Scientist: How does the starting design sit? It is a 66-residue minibinder against PolC-type DNA polymerase III from Bacillota.

Target: MDYVIFDLEWNQCPYGKEKENPKLPFEIIEIGAVKMDGERNVVGTFHRIVKPVVYQHLHHRTREVVGLTEEDLQNGIPFAQAVQEFFAFSGGACMFGTWGPGDLTELQRNMKFYNLLSLIRGPIHFYDVQKLFAIQYETMKSRRALEYAADFLHLPKDEHFHQALSDAKYTADIFARIDMDVVLAYDSIDVYQNPKSKKEEIHAVYNGYTKFISREFDTKEEAMHDREVCSTHCCICGKTARKRLRWFSAGGKNYYCVAWCPEHGYLKGKARMKHSDEGKLFVVKTIRISSEQEAGEIRQKKENLRKKRNQKRKEM

Starting design: MARMSMRERLMLKITKDHFGAESIEEYEEQMRAKYKEEFGGEADELTDHDILDDEWEILRGYLYIR

The predicted pose of the binder on its target:
Amino acid sequence: MDYVIFDLEWNQCPYGKEKENPKLPFEIIEIGAVKMDGERNVVGTFHRIVKPVVYQHLHHRTREVVGLTEEDLQNGIPFAQAVQEFFAFSGGACMFGTWGPGDLTELQRNMKFYNLLSLIRGPIHFYDVQKLFAIQYETMKSRRALEYAADFLHLPKDEHFHQALSDAKYTADIFARIDMDVVLAYDSIDVYQNPKSKKEEIHAVYNGYTKFISREFDTKEEAMHDREVCSTHCCICGKTARKRLRWFSAGGKNYYCVAWCPEHGYLKGKARMKHSDEGKLFVVKTIRISSEQEAGEIRQKKENLRKKRNQKRKEM
Amino acid sequence: MARMSMRERLMLKITKDHFGAESIEEYEEQMRAKYKEEFGGEADELTDHDILDDEWEILRGYLYIR
């Protein structure tokens, strides 16, 4: 199994939110990648500057943080060429890796904009190296910035003009320091291309939590009445866990519950409503090991929300 | 510093300009404190799930505010 660790730089609309193309909030301007073999030895590097078409001038925030000039961008290659060369570099059966979520989503969004989405099928299993670092070194309590992790591991500082390649190299070096037992136990799933039917739904089991990714629904109400969405199975033994706090909305896209496994204790359920690219709803649900203390905190959250709703009604 | 992802560099600018934080870590501490004030519990959720996706959707609005 080869690994392709990559990083993206992008531009956004320089003329304000109202001029943003809603199908392309971020336009990719640089791709950097490191390919590693199954022993995580570096076997190649990749770097391309992409000539922008939609946002031809740098947004002022983007200009402050990228190392590229508008002249550099005008000398870049078309996105279609860059992405085809990236997949040729990546090869057939590889696992992608990134620092944090989101880069695979934005890659696919750009590809869809240029009618190239067929080059990659989703949902995509990948390695979120930021998450793997947190699991191995931070007991899953903090997601750290790339610089923090590089300094923690005493990685040599390397000054580069190619921001995306430099960041991909640091991410690859961190990935090589993650125990393979942790890597093999904790993949991540990009759902820009989400499940479209019941048989395509995803059930993933990790150490200490499970993840469910649903088919599409027309409404939040339909989703929260679906048997699989609402079910609470122990993430350790798989047995049905009894709800101690029924699903409730936290005033947005997130729903929470608390369940109890007789053998493994409290479980926290979180269901997040996501929009597919076509505007339908689907659910990403996690169930993880919790504690009596955390269960009490979640119950307090529900009570605080109830008090806010009661207060608003009295003010009417 | 060259050792930050694009998302991290933009988050740092937003945290400095709009939230008075000098680092991403300081911003995360402020968000944990706001969570604790509002709900009375610790905000493990910033480390356990796809908070970065939600936060990013919200934070990109701040990229249009000077």
């Amino acid at each position: 199994m080869d690994y392709v660790i990559f990083d993206l730089e992008w531009n956004q609309c320089p003329y304000g939110k109202e001029k943003e193309n809603p199908k392309l909030p971020f336009e990719i301007i640089e791709i950097g990648a490191v390919k590693m073999d199954g022993e995580r030895n570096v076997v190649g590097t990749f770097h391309r500057i992409v000539k922008p078409v939609v946002y031809q001038h740098l947004h002022h925030r983007t200009r402050e943080v990228v190392g590229l000039t508008e002249e550099d961008l005008q000398n870049g290659i078309p996105f279609a060429q860059a992405v085809q060369e990236f997949f040729a570099f990546s090869g057939g059966a590889c696992m992608f890796g990134t620092w944090g979520p989101g880069d695979l989503t934005e890659l696919q969004r750009n590809m869809k904009f240029y009618n190239l989405l067929s080059l990659i099928r989703g949902p995509i299993h990948f390695y979120d190296v930021q998450k793997l670092f947190a699991i191995q070194y931070e007991t899953m309590k903090s997601r750290r910035a790339l610089e923090y992790a590089a300094d923690f591991l005493h990685l040599p500082k390397d000054e580069h003009f190619h921001q995306a390649l430099s960041d991909a190299k640091y991410t690859a070096d961190i990935f090589a320091r993650i125990d393979m037992d942790v890597v093999l136990a904790y993949d991540s799933i990009d759902v820009y291309q989400n499940p479209k039917s019941k048989k395509e739904e995803i059930h993933a089991v990790y150490n200490g939590y499970t993840k469910f990714i649903s088919r599409e629904f027309d409404t939040k109400e339909e989703a929260m009445h679906d048997r699989e969405v609402c079910s609470t199975h122990c993430c350790i033994c798989g047995k049905t866990a009894r709800k101690r706090l029924r699903w409730f909305s936290a005033g947005g896209k997130n729903y929470y519950c608390v369940a109890w496994c007789p053998e493994h204790g409290y479980l926290k359920g979180k269901a997040r409503m996501k929009h597919s690219d076509e505007g339908k709803l689907f659910v990403v649900k996690t169930i993880r090991i919790s504690s009596e203390q955390e269960a009490g905190e979640i119950r307090q959250k529900k009570e605080n929300l109830r008090k806010k709703r009661n207060q608003k009604r009295k003010e009417m | 510093m060259a050792r930050m992802s694009m998302r991290e560099r933009l988050m740092l600018k937003i945290t400095k300009d709009h939230f008075g934080a000098e680092s991403i870590e300081e911003y995360e501490e402020q968000m944990r404190a706001k969570y604790k004030e509002e709900f009375g519990g610790e905000a493990d959720e910033l480390t356990d799930h796809d908070i970065l996706d939600d936060e990013w959707e919200i934070l990109r609005g701040y990229l249009y505010i000077r």

Colleague: All structures and binding outcomes here are computed, not measured. The binder's first helix lays Met6 and Leu10 against target Trp10 and Val65. Its third helix pairs acidic side chains with target Lys253, Arg272 and Lys274, and rests Trp56 and Arg60 on target Phe26.

Scientist: Does binding rise after changing the binder's lysine 13 to leucine and aspartate 50 to glutamate?

Colleague: Yes, predicted binding rises, and this becomes the parent sequence. In the first helix, Leu13 gives up a salt bridge to target Glu64 but still touches it and Val65. In the third, the longer Glu50 reaches target Lys270 and Arg272, where aspartate had no steady partner. The pose also shifts, and neither substitution can take sole credit.

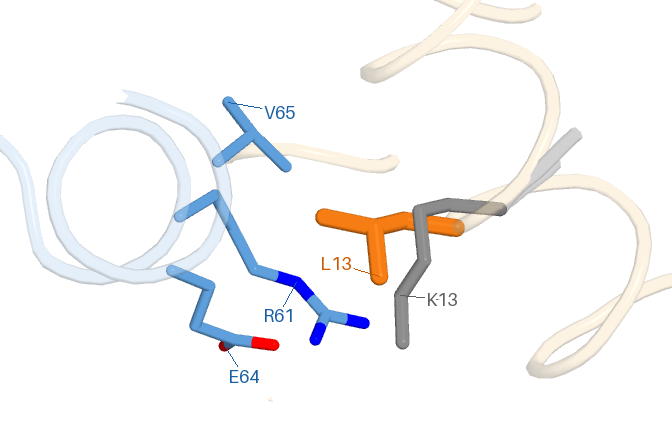
Lysine 13 to leucine, with the old side chain gray, the new one orange, and target Arg61, Glu64 and Val65 blue. In every panel, a dashed line is a polar contact in that particular model; the text follows the consensus of the predictions, so the two can differ.

Scientist: What do arginine 9 to leucine and leucine 13 to methionine mean for target engagement?

Colleague: Probably far weaker engagement. Arg9 formed salt bridges with target Glu9 and Asp167, which leucine cannot do. That may be the cost, but the variant cannot be placed reliably, and Met13 may contribute.

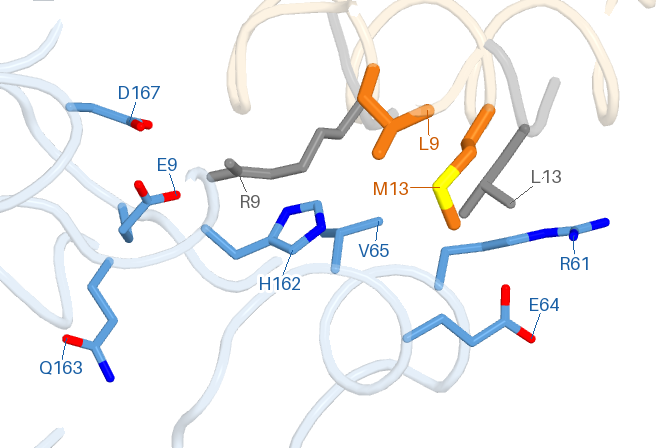
Arginine 9 to leucine and leucine 13 to methionine, with target Glu9, Arg61, Glu64, Val65 and Asp167.

Scientist: With glutamate 37 to isoleucine and arginine 60 to methionine, is it a stronger or weaker binder than the parent sequence?

Colleague: A much weaker one is predicted. Glu37, in the second helix, made a backbone hydrogen bond to target Lys308, while Arg60 paired with target Glu20. Losing that charge pair plausibly hurts, though no dependable pose shows the new contacts.

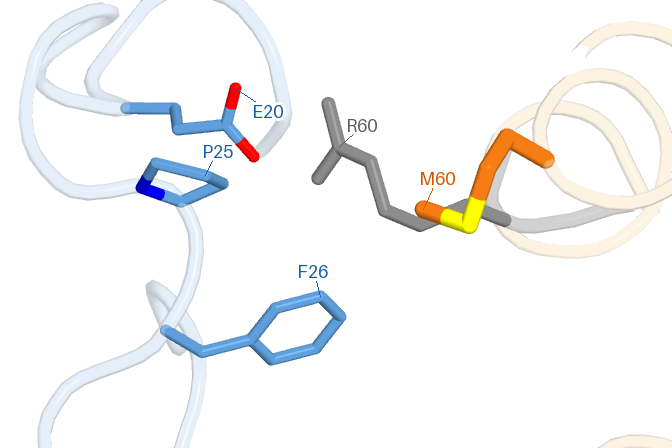
Arginine 60 to methionine, laid onto the earlier pose, with target Glu20, Pro25 and Phe26.

Scientist: How does the arginine 9 to lysine variant bind by comparison?

Colleague: It is predicted to bind more tightly, and becomes the parent sequence. Lysine keeps the salt bridge to target Glu9 and the contact with Val65, but releases Asp167 and Gln163. Nearby, binder Arg3 gains a backbone hydrogen bond to target Leu146 and loses its bridge to Asp151. A smaller positive side chain may let this end settle better.

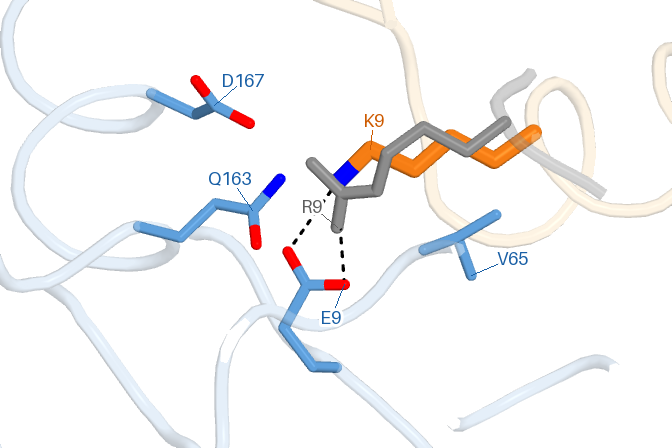
Arginine 9 to lysine, with target Glu9, Val65, Gln163 and Asp167.

Scientist: Which way do histidine 18 to phenylalanine and histidine 49 to glycine shift affinity?

Colleague: Downward; predicted affinity drops. His49, in the third helix, lay against target Gln130 and Arg143, whereas glycine only grazes Arg143, and binder Ile24 and Glu25 lose that arginine too. Position 18, in the first helix, goes from no steady contact to brushing target Arg61. This variant alone cannot separate the two effects.

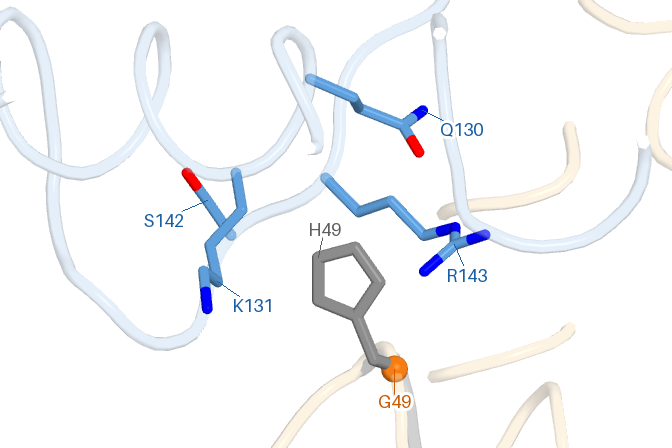
Histidine 49 to glycine, with target Gln130, Lys131, Ser142 and Arg143.

Scientist: Glycine 61 to aspartate: keep or toss, binding-wise?

Colleague: Either. Predicted binding is about the same, so the parent sequence retains glycine. Aspartate gives this previously unengaged third-helix position a salt bridge to target Lys17, perhaps gaining only as much as it costs to strip water from both charges.

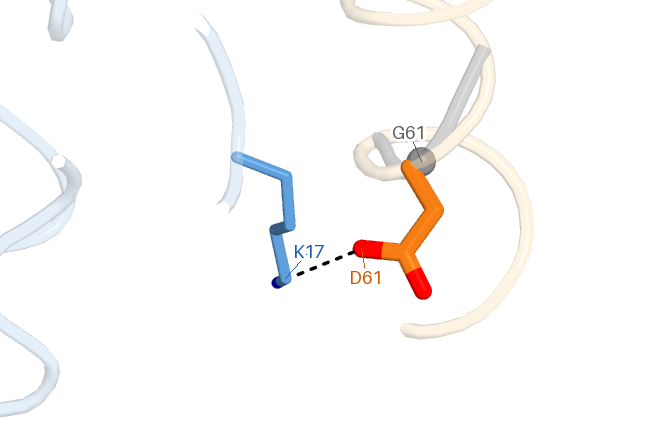
Glycine 61 to aspartate, with target Lys17.

Scientist: Does binding rise when histidine 18 to phenylalanine accompanies glycine 61 to aspartate?

Colleague: No, predicted binding falls sharply. Asp61 again pairs with target Lys17 and Phe18 brushes target Arg61, but the pose shifts, and binder Ala2 and Arg3 lose contacts with target Glu147 and Leu146, respectively. Since Asp61 alone was neutral, Phe18 or the combination seems responsible.

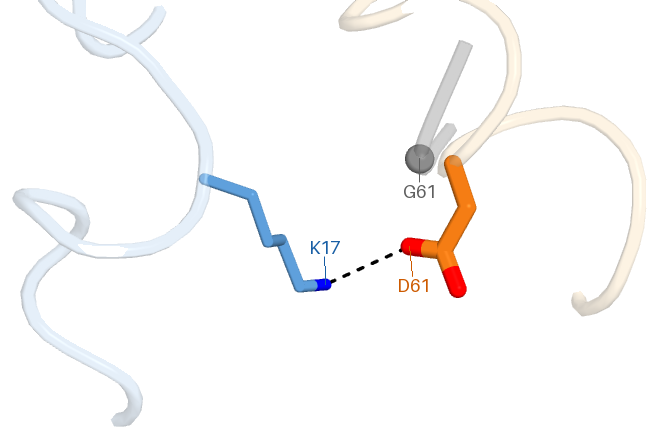
Glycine 61 to aspartate in the paired variant, with target Lys17.

Scientist: What happens to engagement with phenylalanine 39 to valine and aspartate 44 to glutamate?

Colleague: Probably no change, and neither is carried forward. In the second helix, Phe39 touched target Ala250 and Gly251, while valine meets target Tyr256. Loop position 44 exchanges faint contacts with target Lys141 and Lys301 for one with Arg288. Binder Tyr35 picks up target Tyr256 and Lys268, possibly offsetting salt bridges lost at target Arg143.

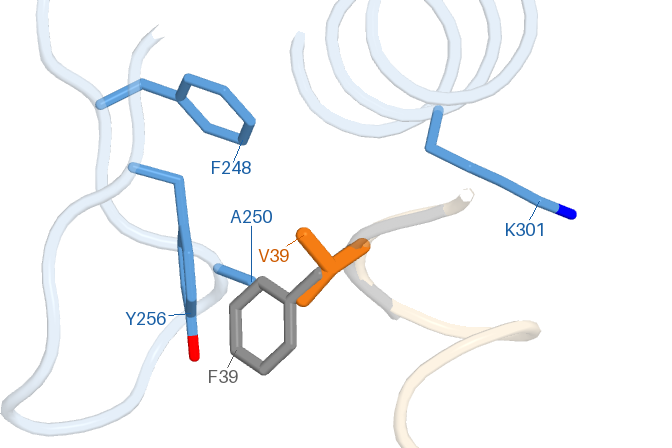
Phenylalanine 39 to valine, with the old binder laid onto the new pose beside target Phe248, Ala250, Tyr256 and Lys301.

Scientist: Does histidine 49 to glycine alone make a stronger or weaker binder?

Colleague: A weaker one, by prediction. Packing against target Gln130 disappears, and target Arg143, scarcely reached by glycine, loses binder Ile24, Glu25 and Glu28. In this parent sequence, histidine appears to support that cluster; glycine may also loosen the helix.

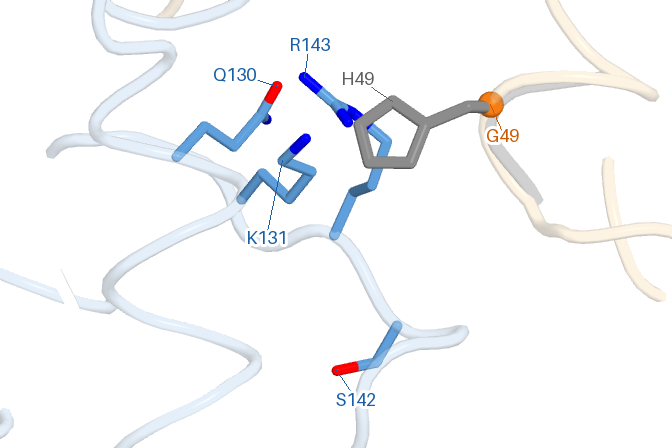
Histidine 49 to glycine alone, with target Gln130, Lys131, Ser142 and Arg143.

Scientist: How does the variant with methionine 1 to tryptophan and aspartate 44 to leucine bind?

Colleague: Far more weakly than the parent sequence, as modelled. Trp1 touches target Val65 as methionine did and adds a backbone hydrogen bond to target Glu147. Leu44 loses aspartate's faint contacts with target Lys141 and Lys301, and the pose shifts. Terminal bulk or the loss of an acid near lysines could be responsible.

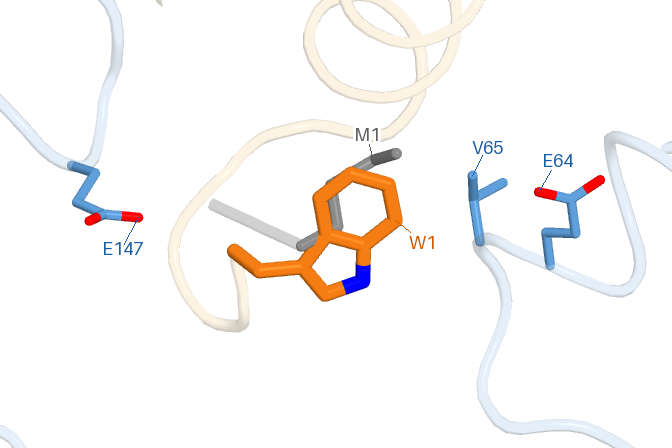
Methionine 1 to tryptophan, with target Glu64, Val65 and Glu147.

Scientist: In which direction do histidine 18 to phenylalanine and lysine 36 to glutamate move affinity?

Colleague: Upward; predicted affinity rises, and both enter the parent sequence. In the second helix, Lys36 only grazed target Lys308, while Glu36 makes a backbone hydrogen bond to it. In the following loop, Glu42 gains hydrogen bonds to target Asn254 and Tyr256, and Glu45 to target Lys270. Relieved charge repulsion is plausible, since Phe18 still only brushes target Arg61, but neither substitution is isolated.

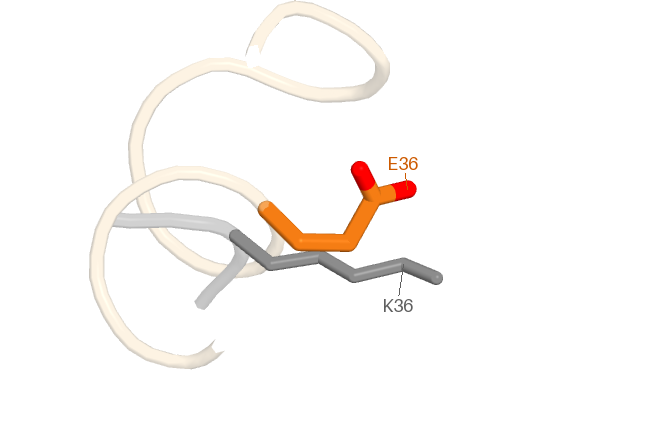
Lysine 36 to glutamate, with no target residue close enough to draw.

Scientist: Glutamate 42 to proline: keep or toss?

Colleague: Toss; predicted binding worsens. Glu42 touched target Ala250 and hydrogen-bonded to Asn254 and Tyr256. Proline offers only a backbone bond to target Lys301. Its ring cannot replace glutamate's polar end and may constrain the loop.

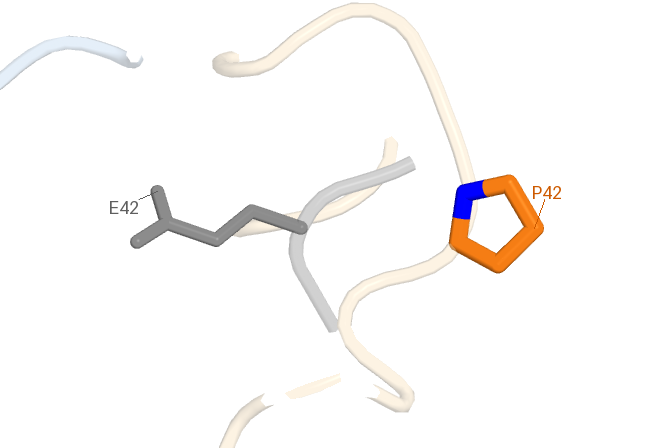
Glutamate 42 to proline, with the old binder laid onto the new pose and no target residue near enough to draw.

Scientist: Does binding rise after glutamate 28 to alanine and histidine 49 to glycine?

Colleague: No, predicted binding stays flat, and the parent sequence stands. Ala28, in the second helix, loses the salt bridge to target Arg143. Gly49 gives up target Gln130 and Lys131, merely skimming Lys141 and Arg143. Binder Arg3 gains bridges to target Glu147 and Asp151, but the contacts don't clearly explain why glycine is tolerated here.

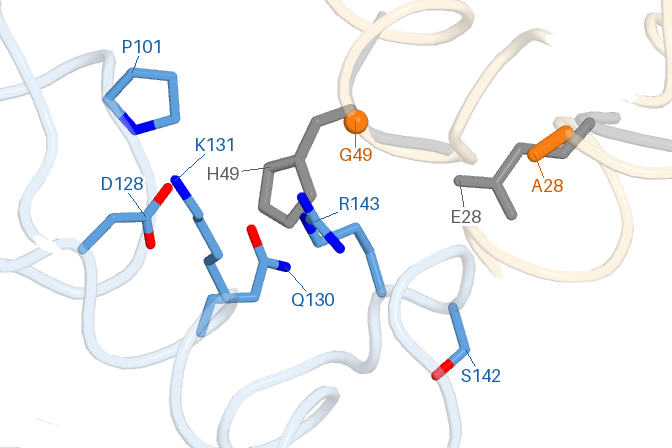
Histidine 49 to glycine and glutamate 28 to alanine, with target Gln130, Lys131, Ser142 and Arg143.

Scientist: What consequence do methionine 6 to valine and aspartate 54 to threonine have for engagement?

Colleague: Probably weaker engagement, in a different computed pose. Met6 nestled among target Glu9, Trp10, Val65 and Val66; the shorter valine holds none steadily. In the third helix, Asp54 bridged to target Lys253 and Arg272, whereas uncharged threonine meets target Arg143. Either loss could matter.

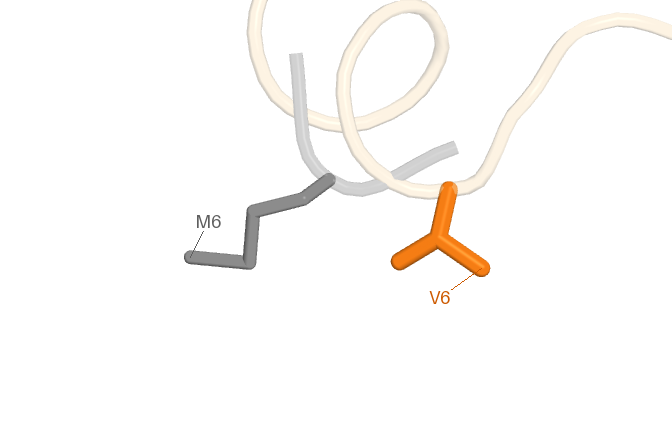
Methionine 6 to valine, with the old binder laid onto the new pose and no target residue within drawing range.

Scientist: Is the glutamate 42 to lysine variant a stronger or weaker binder?

Colleague: A far weaker one is predicted. Like proline, lysine trades the bonds to target Asn254 and Tyr256 for a backbone bond to Lys301. Binder Glu8, Ile24 and Glu25 also lose target Arg143. A positive charge facing this lysine-rich surface may explain the larger penalty.

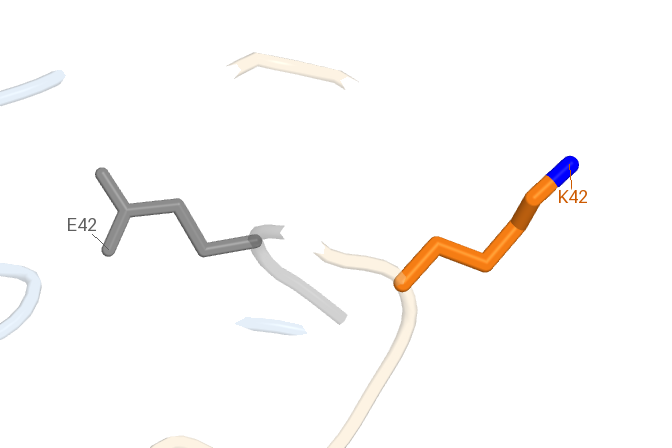
Glutamate 42 to lysine, with the old binder laid onto the new pose and no target residue close enough to show.

Scientist: Which design ranks best overall?

Colleague: The one carrying Lys9, Leu13, Phe18, Glu36 and Glu50. It is predicted to bind far better than the start, with a confidently modelled interface.

Final design: MARMSMREKLMLLITKDFFGAESIEEYEEQMRAKYEEEFGGEADELTDHEILDDEWEILRGYLYIR

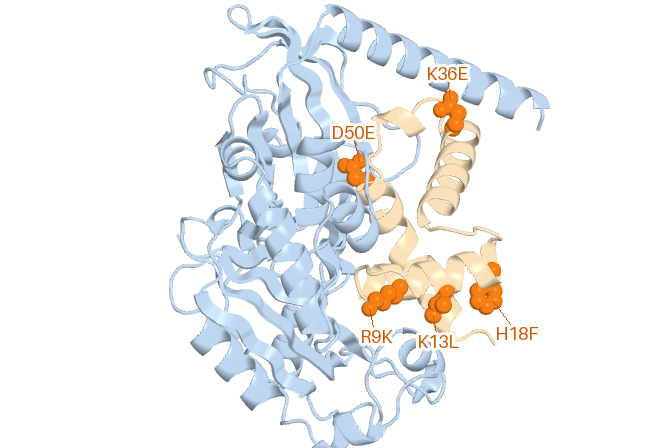
The final complex, with the target pale blue, the binder pale orange and side chains differing from the start as orange spheres.

Scientist: What does this target want from a binder?

Colleague: In the first helix, the predictions favor lysine at 9 facing target Glu9. Further along, they favor glutamate at 42 for target Asn254 and Tyr256, and generally histidine at 49 beside target Gln130 and Arg143.

Paired substitutions suggest, less firmly, hydrophobic Met6 and Leu13 around target Val65, positive Arg60 opposite target Glu20, and acids at 36, 50 and 54 facing the target's lysines and Arg272. Binder Phe18 depends on the substitutions accompanying it.

The predictions disfavor proline or lysine at 42, and the variants that strip charge from 9, 44, 54 or 60. An extra salt bridge, as at 61, need not improve predicted binding.